# Nanobody variants against a DUF5615 domain-containing protein

The target is a DUF5615 domain-containing protein from the unclassified Parcubacteria group.

Target sequence: MLHPLSAKIMSSSTHKTKFLLDENVRIELLRFLKDEGYDATFVRKGATDREVAVLSQQEERVLVTNDQDFSQYKHSDIYAVIWLRTPQNDVSALINSFCSLLDEYSDFAGIMIILRIDMRNAVNLD

Starting nanobody, numbered sequentially: EVQLLESGGGLVQPGGSLRLSCAASGFTFNRFNMSWVRQAPGKGPEWVSGIGGSGSAIYYAASVKGRFTISRDNSKNTLYLQMNSLRAEDTAVYYCARAGATSRHIYNRPRGQGTLVTVSS

Predicted complex (target, then binder):
Amino acid sequence: MLHPLSAKIMSSSTHKTKFLLDENVRIELLRFLKDEGYDATFVRKGATDREVAVLSQQEERVLVTNDQDFSQYKHSDIYAVIWLRTPQNDVSALINSFCSLLDEYSDFAGIMIILRIDMRNAVNLD
Amino acid sequence: EVQLLESGGGLVQPGGSLRLSCAASGFTFNRFNMSWVRQAPGKGPEWVSGIGGSGSAIYYAASVKGRFTISRDNSKNTLYLQMNSLRAEDTAVYYCARAGATSRHIYNRPRGQGTLVTVSS
Repeated sequence: MLHPLSAKIMSSSTHKTKFLLDENVRIELLRFLKDEGYDATFVRKGATDREVAVLSQQEERVLVTNDQDFSQYKHSDIYAVIWLRTPQNDVSALINSFCSLLDEYSDFAGIMIILRIDMRNAVNLD
Repeated sequence: EVQLLESGGGLVQPGGSLRLSCAASGFTFNRFNMSWVRQAPGKGPEWVSGIGGSGSAIYYAASVKGRFTISRDNSKNTLYLQMNSLRAEDTAVYYCARAGATSRHIYNRPRGQGTLVTVSS
């Protein structure tokens, strides 16, 4: 359950950060991000990894994915990556970890975040 | 390495003002939300205020709203807290922290050594 103290300036502000959620990312994360006022959308069904990377870069969207394969992309190919390493069947862990991440970072350009339950690491894409 | 260095604390009378500064180095300052957290003697940490990386998203604890003003200067890698109308209950060690736009996750975050504010007659 998300703490309401973070919540309620949605009506007065628009977040700069935009997200692109990979096909197998939990729908609950999309709902959370939209409720928090972020521009977030799923990748279209059937998009290739290359198409996903291009869309991320062109629209300056942080890719959220369970897939390690994006870790080898450079910033020239993809805008930013959040690689989810929380248990896929634990929605609360996902949302709490993501909320904690957003509480710390306001700009993700050019980095990959490796996101775990109670910790995260940042790696430069270049 | 991440370094946060608070300054500007001191002894002040009730109703007085202080301005705290936090010099940041070792990371890309404007990428991160920043916050002020305080800890009074014998108490746990209390989140005071948070500010977004660009300076546009600003939040205050109810206990300080209207009296304290958080700001940042990204060209100087510095976070500020202007404290007006100080009260005895504001006495605490004040820390700046990398993160904490909300109060949820102030534990185990990078923060400085703190600066002591004492409000006393």

However plausible, the structures and binding effects here are computed, not measured.

## CDR1 and CDR3 against the target's helix and loop

The first variant combines F32M in CDR1 with H105N in CDR3, and predicted binding is reduced. Methionine still lies against target E104 and Y105, as the phenylalanine does, but asparagine gives up the histidine's contact with target S100. The nanobody shifts, and its R109 loses a hydrogen bond to that same serine. Either mutation could be responsible, and the start remains the running best.

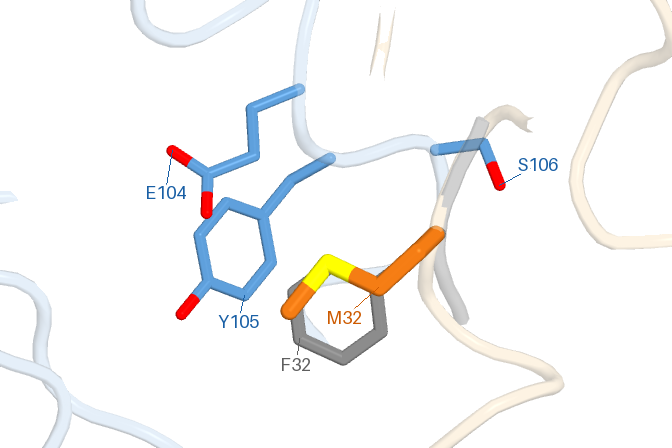
F32M beside target E104, Y105 and S106, with the old side chain gray, the new one orange and target residues blue. The close-ups each come from a single predicted structure, whose polar contacts are dashed; the description keeps to bonds found in a majority of the models.

With N33D in CDR1 and Y59R in CDR2, the nanobody is far less likely to bind, by the model. Binder N33 nestles against target D103 and E104 and hydrogen-bonds to the backbone of target L102 and D103, while binder Y59 has no consistent partner. The variant cannot be placed reliably. Aspartate lacks the amide's hydrogen-bond donor and brings negative charge to an acidic patch, making it the likelier culprit.

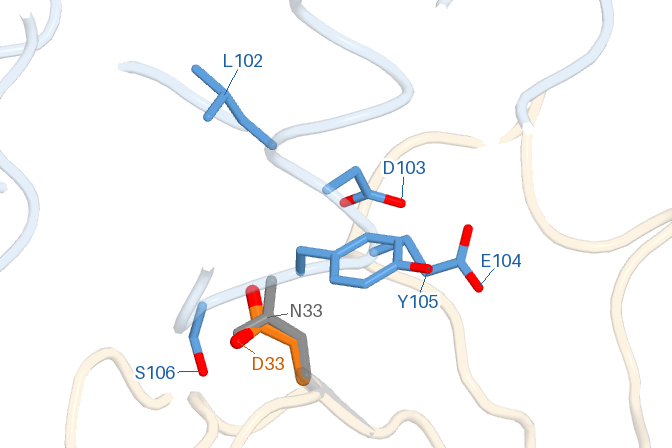
N33D overlaid on the earlier design's pose, with target L102 through S106.

R31D, alone in CDR1, has a large negative predicted effect. The arginine forms a salt bridge with target D107, hydrogen-bonds to the backbone of target D107 and A109, and rests against target Y105 and I111. No dependable complex emerges with aspartate, which is presumably too short for these contacts and repelled by D107.

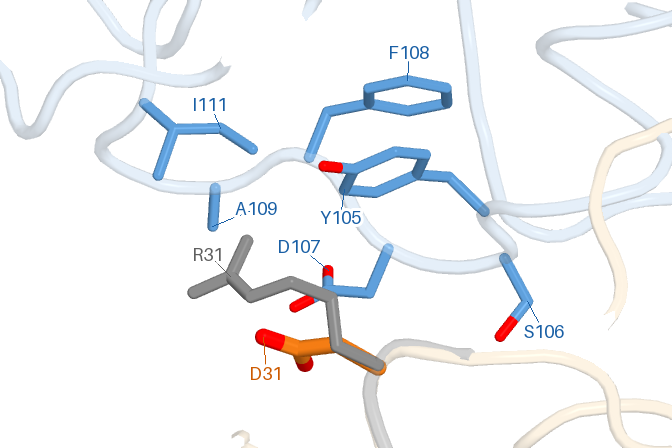
R31D superimposed on the earlier pose, with target Y105 through A109 and I111.

Pairing R98H and R104W in CDR3 makes the modelled interaction much weaker. In the running best, binder R98 forms a salt bridge with target E104, and binder R104 leans on target C99. A shorter, mostly neutral histidine probably cannot keep the bridge, but the variant's placement is uncertain and the two effects cannot be separated.

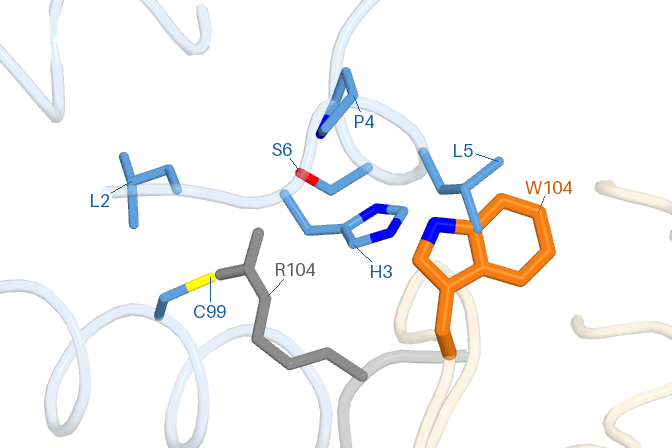
R104W laid onto the earlier pose, with target L2 through S6 and C99.

Next come N33S in CDR1 and R109V in CDR3, and predicted binding falls sharply. Serine lacks the amide that reaches the target backbone. Valine cannot reproduce the arginine's hydrogen bond to target S100, although it removes a positive charge near target R120. There is no trustworthy structure to show which matters more.

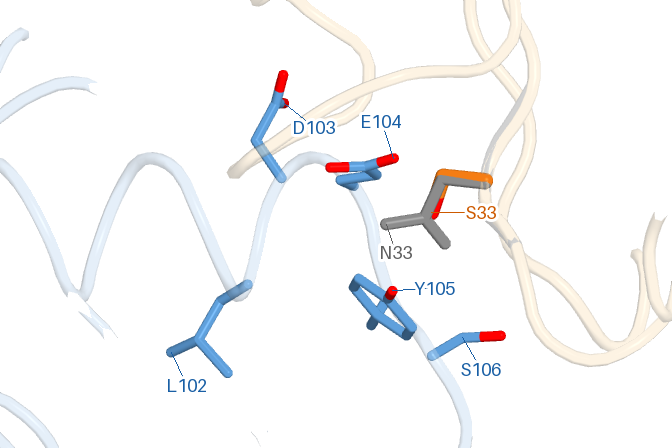
N33S from the double variant, overlaid on the earlier pose beside target L102 through S106.

N33S by itself also greatly reduces predicted binding. Again the nanobody finds no convincing position, so this mutation is enough without R109V. Serine is polar, but apparently too short to replace the asparagine's bonds to the backbone of target L102 and D103. The start is still the running best.

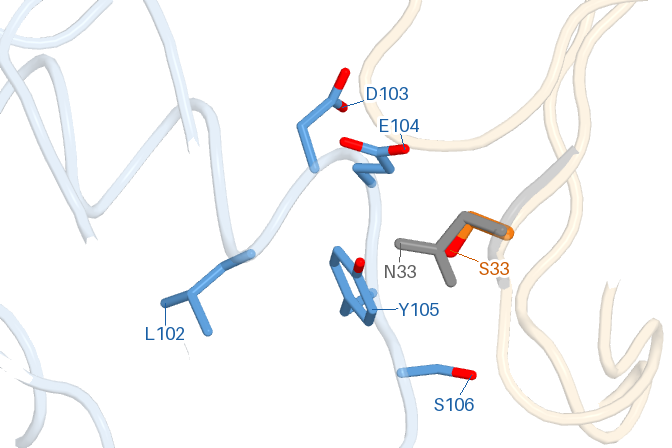
N33S alone, placed on the earlier pose beside target L102 through S106.

## The CDR3 backbone and the flanking arginines

With A101L in CDR3, the modelled interaction gets stronger, and this variant becomes the running best. Alanine and leucine both hydrogen-bond to target D103 through their backbone. The nanobody repositions, losing hydrogen bonds from its R31 backbone to the target S106 side chain and from its R109 to target S100. These contacts do not explain the gain.

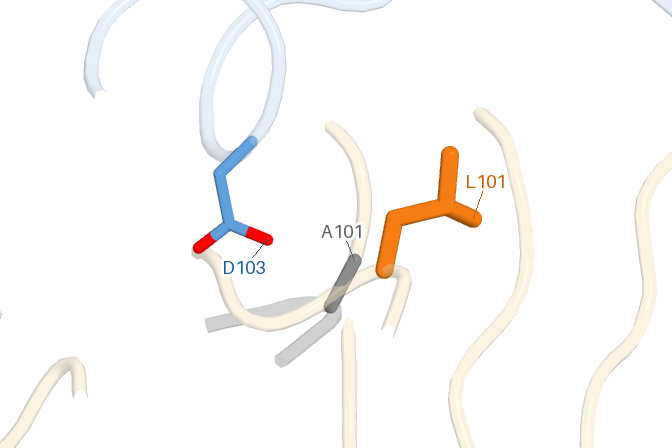
A101L next to target D103.

Adding R31K in CDR1 and R104W in CDR3 has a negative predicted effect, so neither is kept. Lysine retains the main-chain pairing and a bond to the target A109 backbone, but loses the salt bridge to target D107 and the packing against target Y105 and I111. Tryptophan abandons target C99 and the salt bridge that binder R104 now makes with target E36. Both losses plausibly contribute.

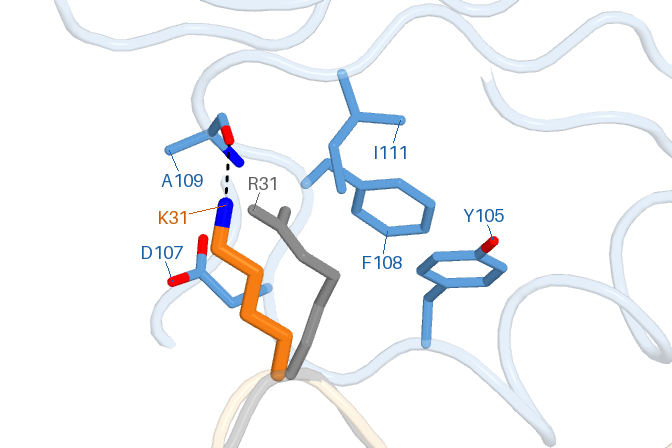
R31K among target Y105, D107, F108, A109 and I111.

## The CDR2 edge and neighbouring CDR1

Predicted binding improves with A57N in CDR2 and A99G in CDR3, and both join A101L in the running best. Binder N57 reaches the backbone of target S13, in a loop the alanine does not engage. Binder G99 only grazes target D103 and E104, where alanine sits against E104. The nanobody moves, and its R109 gains a salt bridge to target D103. The benefit could come from the new bonds, the room glycine leaves, or both.

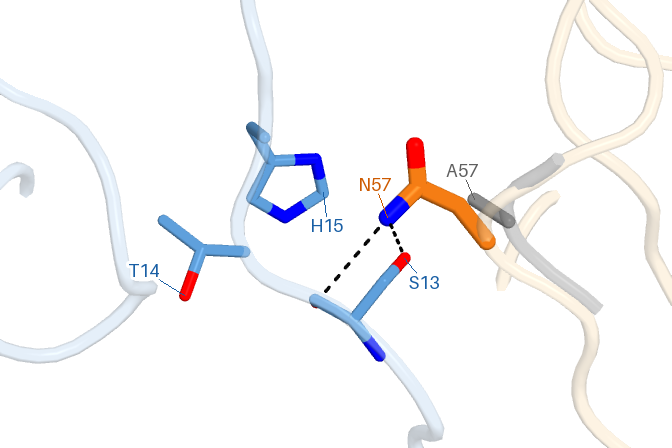
A57N beside target S13, T14 and H15.

R31N in CDR1 with L101Y in CDR3 leaves the nanobody much less likely to bind, by the model. Binder N31 keeps the main-chain pairing with target S106 and D107, but not the salt bridge or the reach to target Y105, A109 and I111. Binder Y101 gains packing against target D103 while losing a backbone-to-backbone bond there, and binder R109 approaches the like-charged target R120. The missing arginine seems the larger cost, though it is not isolated here.

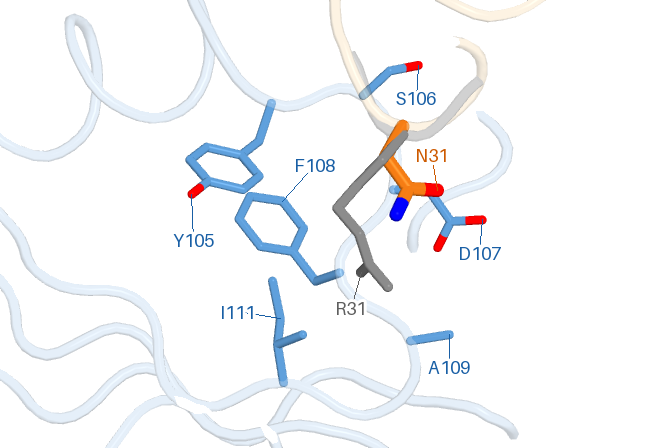
R31N with target Y105 through A109 and I111.

For F32Y in CDR1 plus G53L in CDR2, the predicted effect is strongly negative. Binder F32 sits against target E104 and Y105, and the backbone of binder G53 hydrogen-bonds to target S106. An added hydroxyl or a leucine side chain might crowd this close approach, but the variant yields no reliable arrangement to inspect.

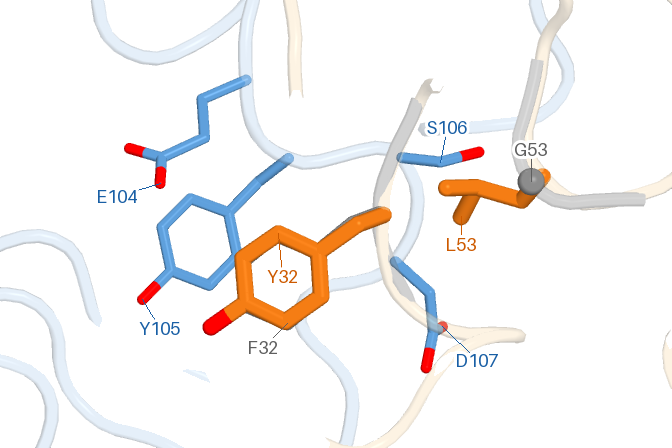
F32Y and G53L superimposed on the earlier pose, with target E104 through D107.

The single CDR1 mutation R31L makes the modelled interaction far weaker. Leucine preserves the main-chain pairing and still touches target D107, but the salt bridge, side-chain hydrogen bonds and packing against target Y105 and I111 disappear. This site appears to need arginine's length and charged, hydrogen-bonding tip.

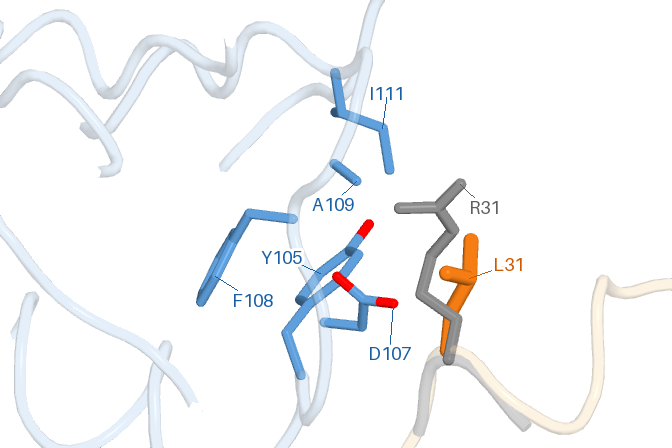
R31L among target Y105, D107, F108, A109 and I111.

When N33S in CDR1 accompanies I58V in CDR2, predicted binding is greatly reduced, and the running best stands. Binder S33 keeps the main-chain bond to target E104 and hydrogen-bonds to target S106, but no longer holds the backbone of target L102 and D103. Binder L101 gains packing against D103, and neither residue at binder position 58 makes lasting contact. As before, losing the amide is the likely cause.

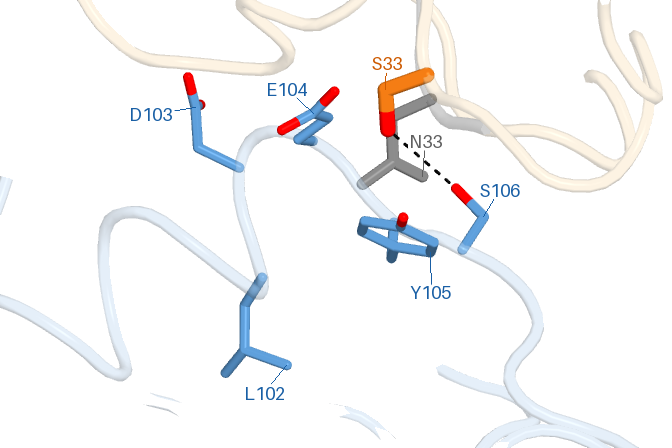
N33S against target L102 through S106.

## Around target D103

S54N in CDR2 and R109L in CDR3 together have a positive predicted effect, and both enter the running best. Binder N54 brushes target K16 as well as S106, while binder L109 gives up the salt bridge to target D103. Other contacts with D103 rearrange: binder N33 and L101 settle against it and T102 gains a side-chain hydrogen bond, as the backbones of binder G100 and L101 release its side chain. This refitting may explain the gain, but neither mutation can take sole credit.

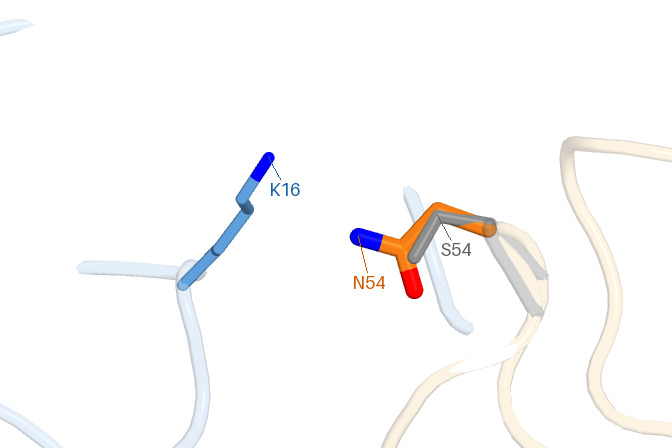
S54N near target K16.

With T102N and H105K, both in CDR3, the modelled interaction gets weaker, and neither is carried forward. Both positions lose their hydrogen bonds to target D103. Binder N102 only skims that residue, and binder K105 stays against target S100 but leaves C99. Binder N33 also loses packing, and binder L101 a main-chain bond, suggesting that the surrounding network loosens.

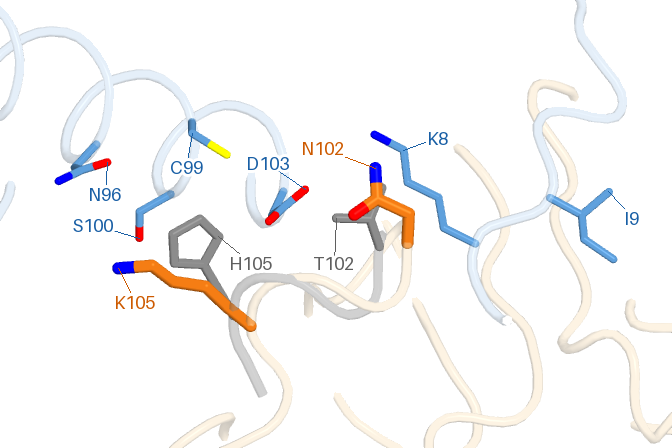
H105K and T102N with target K8, I9, N96, C99, S100 and D103.

## The whole interface

The best design overall carries S54N, A57N, A99G, A101L and R109L. Its predicted binding is much improved over the start, and its interface is modelled with confidence.

Final sequence: EVQLLESGGGLVQPGGSLRLSCAASGFTFNRFNMSWVRQAPGKGPEWVSGIGGNGSNIYYAASVKGRFTISRDNSKNTLYLQMNSLRAEDTAVYYCARGGLTSRHIYNLPRGQGTLVTVSS

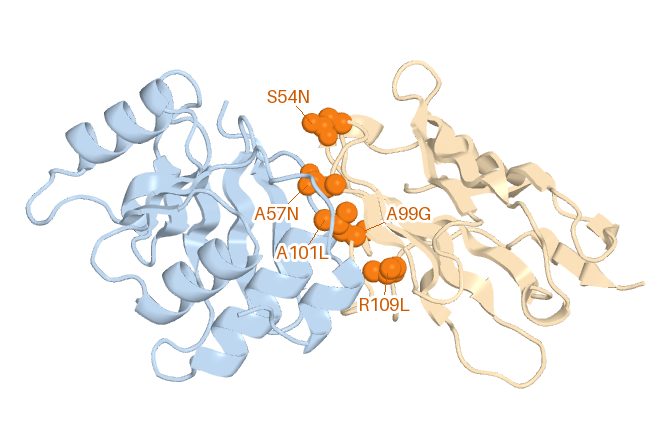
The final complex, with the target pale blue, the binder pale orange and side chains that differ from the start as orange spheres.

The predictions favor a binder that grips the target's helix and loop from C99 to A109, engaging both exposed backbone and acidic side chains. The clearest preferences are in CDR1: arginine at 31 for target D107 and its neighbours, and asparagine at 33 for the backbone of target L102 and D103.

Support for the other binder positions comes mostly from paired mutations. It points to a phenyl ring at 32, glycine at 53, and arginines at 98 and 104 facing target acids. Around target D103, the model favors backbone bonds from binder G100 and L101, with threonine at 102 and histidine at 105 as hydrogen-bond partners.

The predictions argue against shortening binder R31, replacing the amide of binder N33, or putting negative charge at either site. Less certainly, they also disfavor extra bulk at binder positions 53 and 104.